Substitutions in a minibinder against a DinB-like protein

The target is a DinB-like domain-containing protein from Rubricoccus marinus.

Target sequence: MGFRPAVRIARLHMMTTDALLLDTEHRLFTERFDAFAPEARLWRPGPEQWNANDVMEHLVRVEEGLIVGLERQIAAGEGRRDVGVPSPEALEAVRRFLRSGGRTRVPARATAHITPQGDDPCEVRERWDRLPSRWREALGSVPEALADVGLLLHPRAGAITARGAALFATDHRAHHAAQLKRLQEAEGFPGG

Starting binder sequence: MLTAYERFYEEAKEALKAKGITDYSEEEVRIVYAYLVNQGGMSRETMVERSLKIFSQPSSEQDI

Here is the predicted structure of the unmutated complex.
């Protein structure tokens, strides 16, 4: 069974555009991260602050959670949970906040699932390196009928589509790439 | 008519009150709800139980 030409073309175009944005920010974050010497990735500006390894682990945990959540909603078919109607305006507000360098303070107990746990940096890097293909597969699996349907819930944006999750991840990566730059420029950073 | 979140919130508030837990905000409940929903596969009852465990822990803040 093959795809009909019109459906295949529209799906390919949408996925290619999303994949390009996401791949670009994956590459840019990776380049910033690779500029750290391995020992410099352990340095913390303060006892409660993240080092470079933590920043990558946080991104991995956030994105794996989105991908798994998306995979489960797709697999559930008609049994999927209704998360509400997506608001493009609410998502754009979150994305603008991320691009502005805004910092979110949240209760630690409510966000443990996205908190760095000091996982082995080599294992975190392997998980990070797998994210582009995982996103491509997850986004490519979204049925056309669900393209505009809310599939995941963001605490501030509310319901978001699969494309919305990818757009969030794009800006979230850029946001944290800027955090890596600030680490390298911080007073006391050991340098390269 | 209550939304899914509103039903969850009312049940979570009742369960937290029964345990004497008052050190939380509605914003925290909204964050926990989004987190649990995205994990998938949980009934509202299970999400309330998980919320009790979360809010039994001490409050502290972090940047993300």

Every structure and binding outcome here comes from computation, and none has been measured.

Step 1. Would I31V, F55K and D63E hurt the starting binder's grip on the target? Prediction: Yes, binding weakens greatly. Originally, binder I31 in helix 2 rests against target A110, T111 and P155, binder F55 contacts target R109, and binder D63 forms a salt bridge with target R105. The variant cannot be placed reliably, so its contacts are unknown. The starting binder remains the working design.

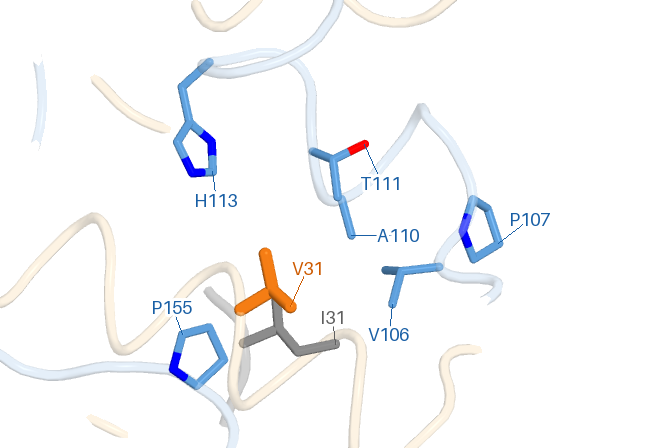
I31V near target A110, T111 and P155, with the old side chain gray, the new one orange and target residues blue. Throughout, dashed lines are the polar contacts of just the one model drawn; only those that persist from model to model count as bonds in the text.

Step 2. Imagine the working design with A34K and S60F. How would its affinity compare? Prediction: It is much lower. In helix 2, K34 keeps alanine's contacts with target L153 and P155 and adds a hydrogen bond to the P155 backbone. In the loop, F60 keeps its backbone bond to target A108 and also leans against it. These added contacts leave the loss unexplained.

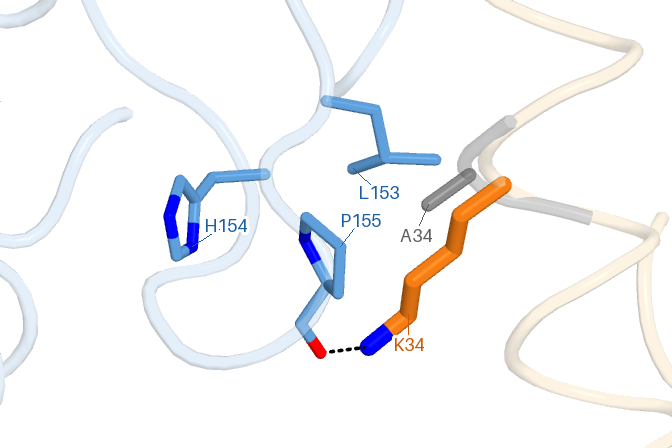
A34K beside target L153, H154 and P155.

Step 3. Do V37I and G40L undermine what the working design does well? Prediction: Yes, severely. Like valine, I37 lies against target R81 and L153, while loop position 40 still only grazes target R72. The contacts show no clear cause, although replacing a glycine may restrict the turn after helix 2.

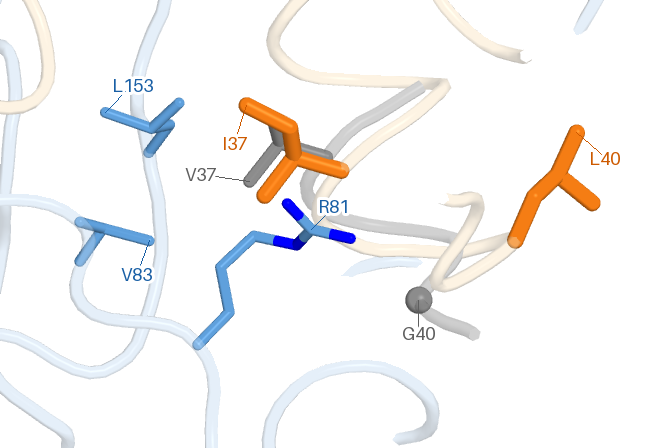
V37I and G40L, with target R81, V83 and L153.

Step 4. Would E28V, Y35L and N38Y, all in helix 2, set this binder back? Prediction: Yes, binding worsens sharply. V28 loses the salt bridge to target R109, while L35 adds target A110 and P155 to its H113 contact. Y38 gives up asparagine's hydrogen bond to the target L153 backbone and reaches toward target V62, L66 and I114. Binder D23 and F55 also lose their bonds to R109, so the new contacts may not repay the lost polar anchors.

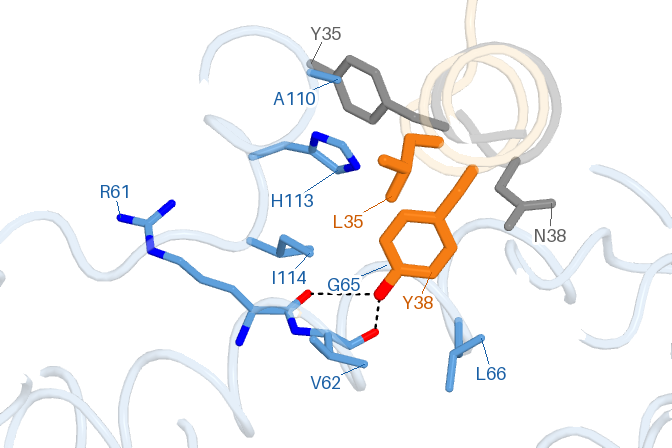
N38Y and Y35L, with target V62, L66, H113 and I114.

Step 5. Would V32Q and Y33F loosen the binder's hold? Prediction: Yes, binding weakens. Binder V32 sits against target A110, which the polar Q32 only brushes. F33 retains tyrosine's contact with target L153. Lost nonpolar packing at 32 is a plausible cause, though the missing hydroxyl at 33 could also matter.

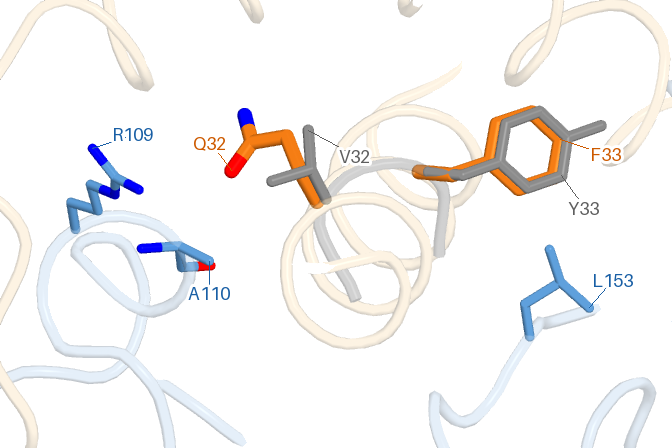
V32Q and Y33F, with target R109, A110 and L153.

Step 6. How would affinity compare in a version differing only by F55I and D63E? Prediction: It is higher. In helix 3, I55 keeps the backbone hydrogen bond to target R109 but loses the ring's packing. In the terminal strand, the longer E63 lies along target R103 and R105, moving its salt bridge from R105 to R103. That reach may help, though neither substitution is tested alone. Both enter the working design. D63E also appears in step 1, which points to I31V or F55K as the trouble there.

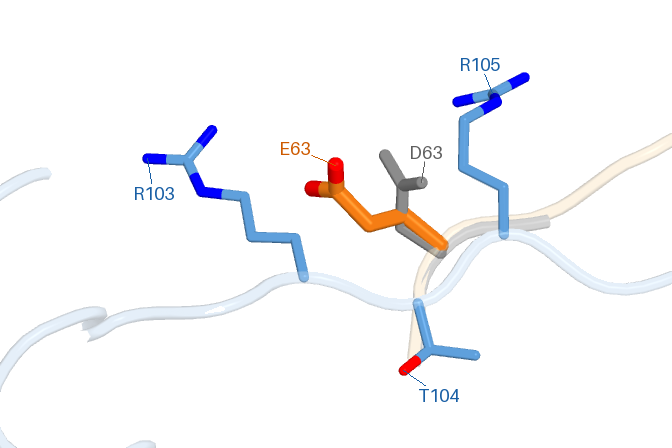
D63E beside target R103, T104 and R105.

Step 7. Do Y24F and E28D erode the working design's binding? Prediction: Yes, by a wide margin. Loop position 24 has only a glancing contact with target R109 either way. The shorter D28 keeps the R109 salt bridge but no longer touches target A110, and binder Q57 loses its backbone bond to R109. Charge alone may not be enough at 28.

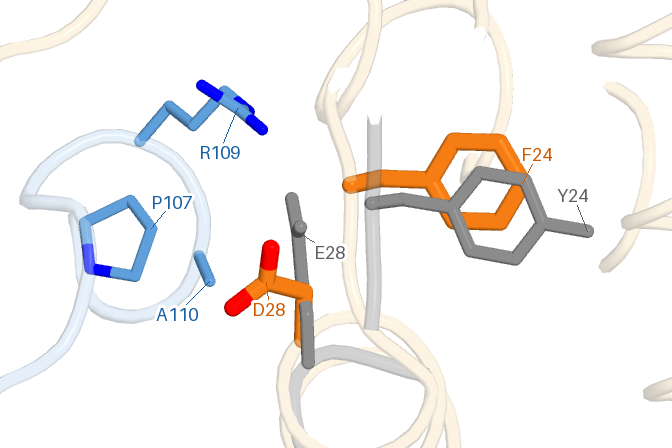
E28D and Y24F, with target P107, R109 and A110.

Step 8. Would A34K, Y35W and E61Q be a move backward? Prediction: Yes, a large one. K34 again bonds to the target P155 backbone, W35 meets target H113 as tyrosine does, and Q61, like glutamate, only skims the target strand. Binder I31 shifts from target V106 and P155 to P107. With A34K also present in step 2, a long charged side chain may be a poor fit at 34.

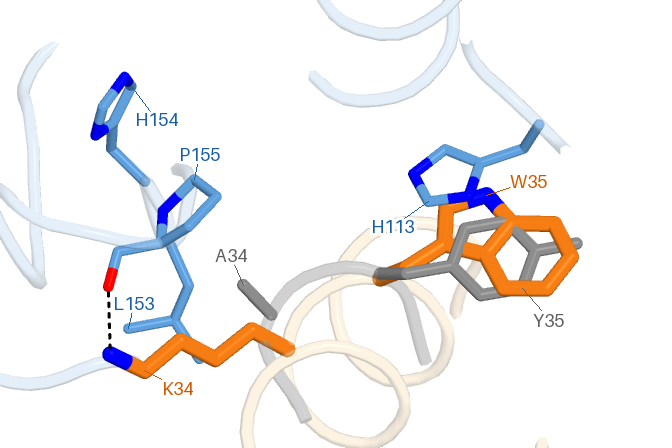
A34K and Y35W, with target H113, L153 and P155.

Step 9. Would Y24W, M47G and E63H hurt the binder's grip? Prediction: Yes, binding weakens greatly. W24 stays marginal to target R109, and G47 loses methionine's faint contact with target R81. H63 still lies along target R103 and R105 but forms no salt bridge. The missing charge may be costly, and glycine could also destabilize helix 3.

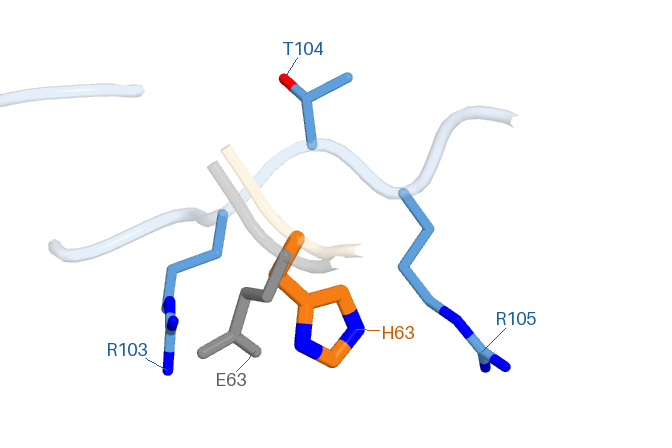
E63H beside target R103, T104 and R105.

Step 10. Imagine a version with E28Y, V32I and Q62T. Where would its affinity stand? Prediction: Far below the working design's. Y28 touches target V106 and P107 but cannot form the R109 salt bridge. I32 keeps the contact with target A110. In the strand, T62 trades glutamine's hydrogen bonds to target T111 and T115 for one to W50, and binder I64 loses its W50 contact. As in step 4, the lost acid at 28 is a suspect.

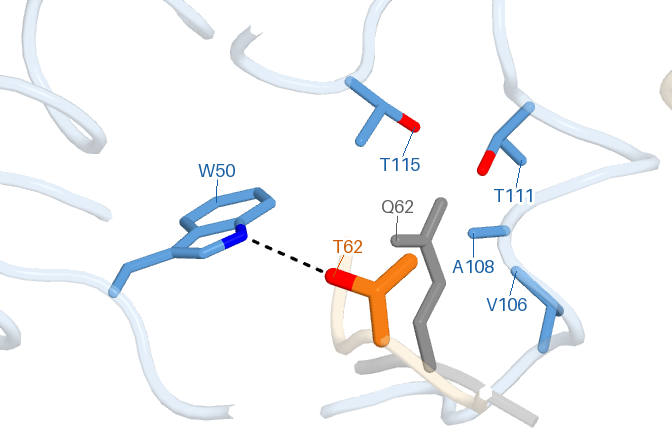
Q62T among target W50, V106, T111 and T115.

Step 11. Do R30Q, V32F and S60D undermine the working design? Prediction: Yes, badly. Position 30 remains peripheral to target P155. The bulky F32 loses valine's close fit with target A110, and binder I31 loses A110 too. D60 keeps its backbone bond to target A108 but brings a negative charge near target E48. Poorer packing and repulsion could both contribute.

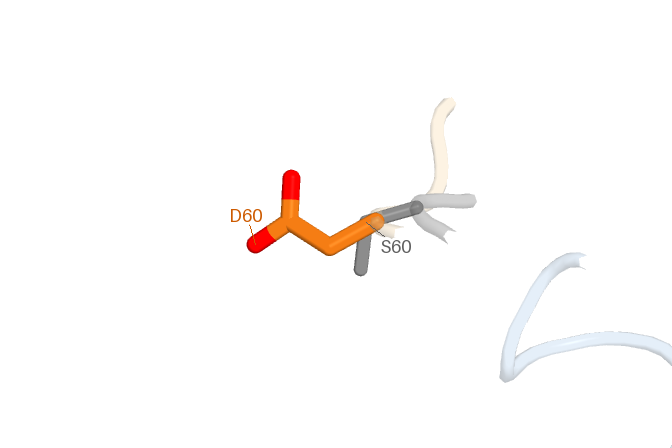
S60D, with no target residue close enough to be drawn.

Step 12. Would R30H and E63D be a setback? Prediction: Yes, binding worsens. H30, like arginine, hardly reaches target P155. D63 returns the salt bridge to target R105 and gives up glutamate's packing along R103 and R105. Together with step 6, this suggests that the longer acid suits these arginines, though R30H may share the blame.

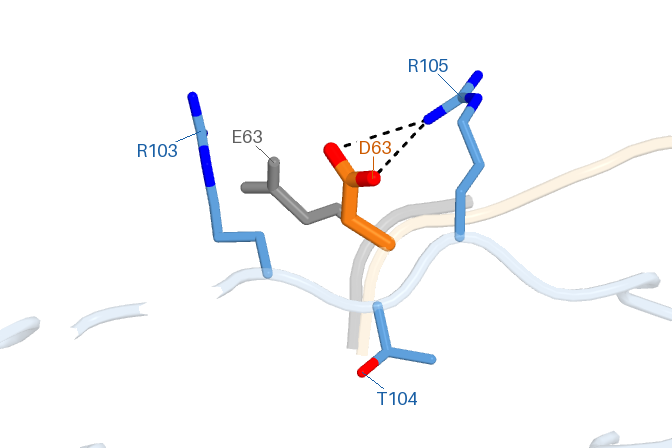
E63D beside target R103, T104 and R105.

Step 13. Would I31M, E61M and I64V loosen the binder's hold? Prediction: Yes, binding weakens. M31 exchanges target P155 for P107, while M61 settles along target R105, V106 and P107, which glutamate only skims. The smaller V64 keeps its backbone bond to target T104 but loses the packing there. The losses at 31 or 64 may outweigh any gain at 61.

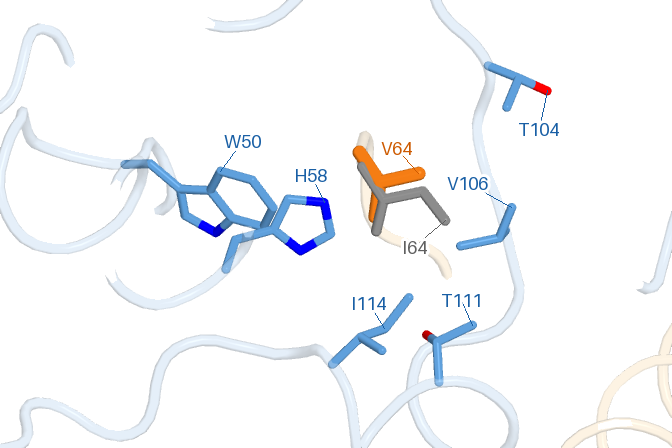
I64V among target W50, T104 and V106.

Step 14. How would affinity compare with Y5F, S59T and E61M? Prediction: It is higher. Position 5, in helix 1, makes no lasting target contact either way. In the loop, T59 turns serine's loose approach into close contact with target P107 and R109, with hydrogen bonds to the A108 and R109 backbone. M61 again lines target R105 to P107. Threonine's extra methyl and methionine's nonpolar chain probably improve the fit, though their shares are unknown. All three join the working design.

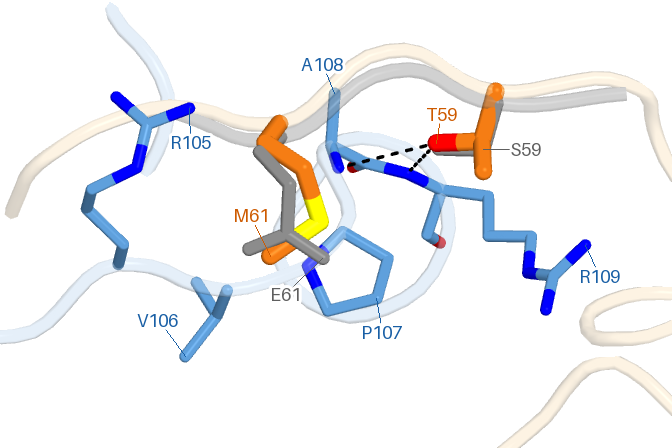
E61M and S59T along target R105 through R109.

Step 15. Do V37D and N38H undercut the working design? Prediction: Yes, heavily. D37 gains a salt bridge to target R81 but leaves L153. H38 makes a backbone bond to target R72 while losing asparagine's packing with target L152 and L153 and its bond to the L153 backbone. Covering this leucine patch appears to matter more than the new charge pair.

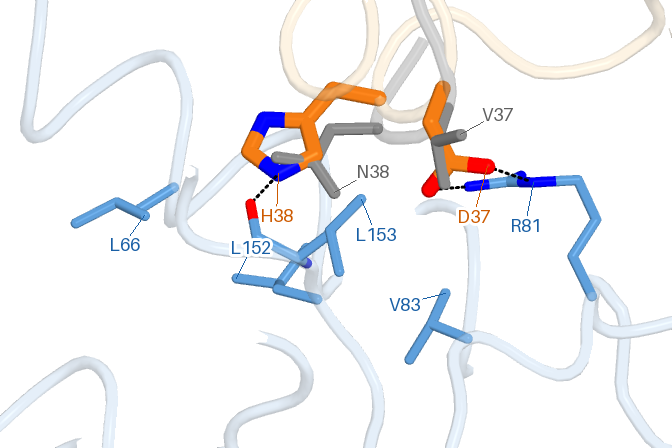
N38H and V37D, with target R81, L152 and L153.

Step 16. Would Q39L and Q62V move the binder backward? Prediction: No, it is more like standing still. L39 preserves the backbone bond to target R72. V62 loses the hydrogen bonds to target T111 and T115, but keeps its backbone pairing with target V106 and adds packing there, which may compensate. The working design is unchanged.

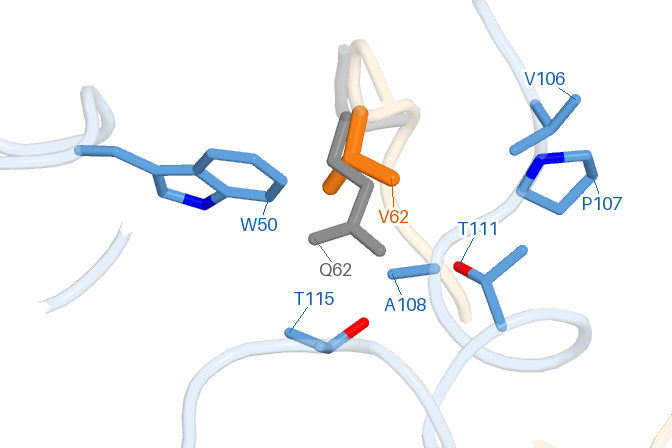
Q62V among target V106, A108, T111 and T115.

Step 17. Would E28D and Q62E hurt the binder's grip? Prediction: Yes, binding weakens greatly. D28 again keeps the target R109 salt bridge but loses A110, and binder I54 slips off R109. E62 loses the bonds to target T111 and T115. Since step 16 tolerates losing those bonds, the likelier causes are the shortened acid at 28 or the new charge at 62.

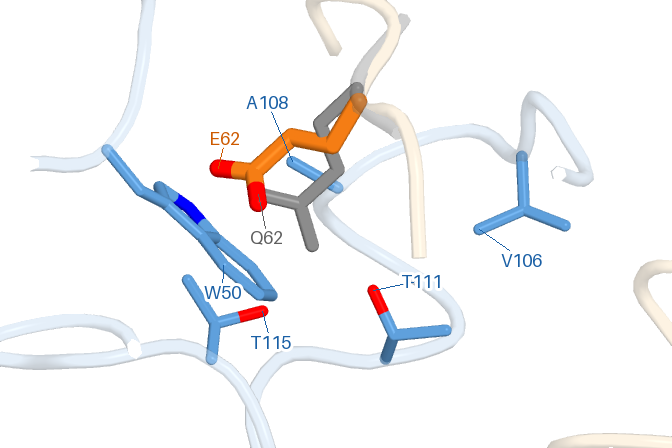
Q62E among target V106, A108, T111 and T115.

The best design by prediction is the one from step 14, which carries Y5F, F55I, S59T, E61M and D63E.

Final binder sequence: MLTAFERFYEEAKEALKAKGITDYSEEEVRIVYAYLVNQGGMSRETMVERSLKIISQPTSMQEI

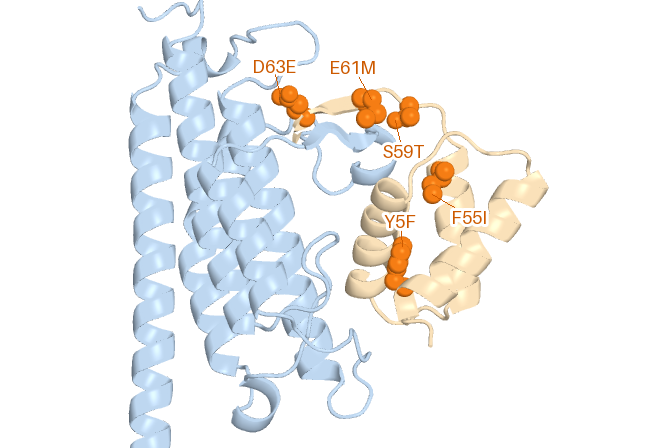
The whole final complex, with the target pale blue, the binder pale orange and side chains that differ from the start as orange spheres.

What does this target want from a binder? Substitutions are always grouped here, so preferences at single positions are inferences. The predictions favor a terminal binder segment that pairs, backbone to backbone, with target T104, V106 and A108. Along it they favor threonine at 59, methionine at 61, a long acid at 63 facing target R103 and R105, and isoleucine at 64 against target W50. Position 62 accepts glutamine or, alongside Q39L, valine.

In binder helix 2, they favor glutamate at 28 for target R109 and A110, and compact nonpolar residues, I31, V32, A34 and V37, over target A110, L153 and P155. Binder Y35 covers target H113, and N38 bonds to the target L153 backbone. Target R109 also draws backbone bonds from binder D23, I55 and Q57.

The predictions argue against shortening or removing the acid at 28 or 63, glutamine or phenylalanine at 32, lysine at 34, rings at 38, and new acids at 37, 60 or 62.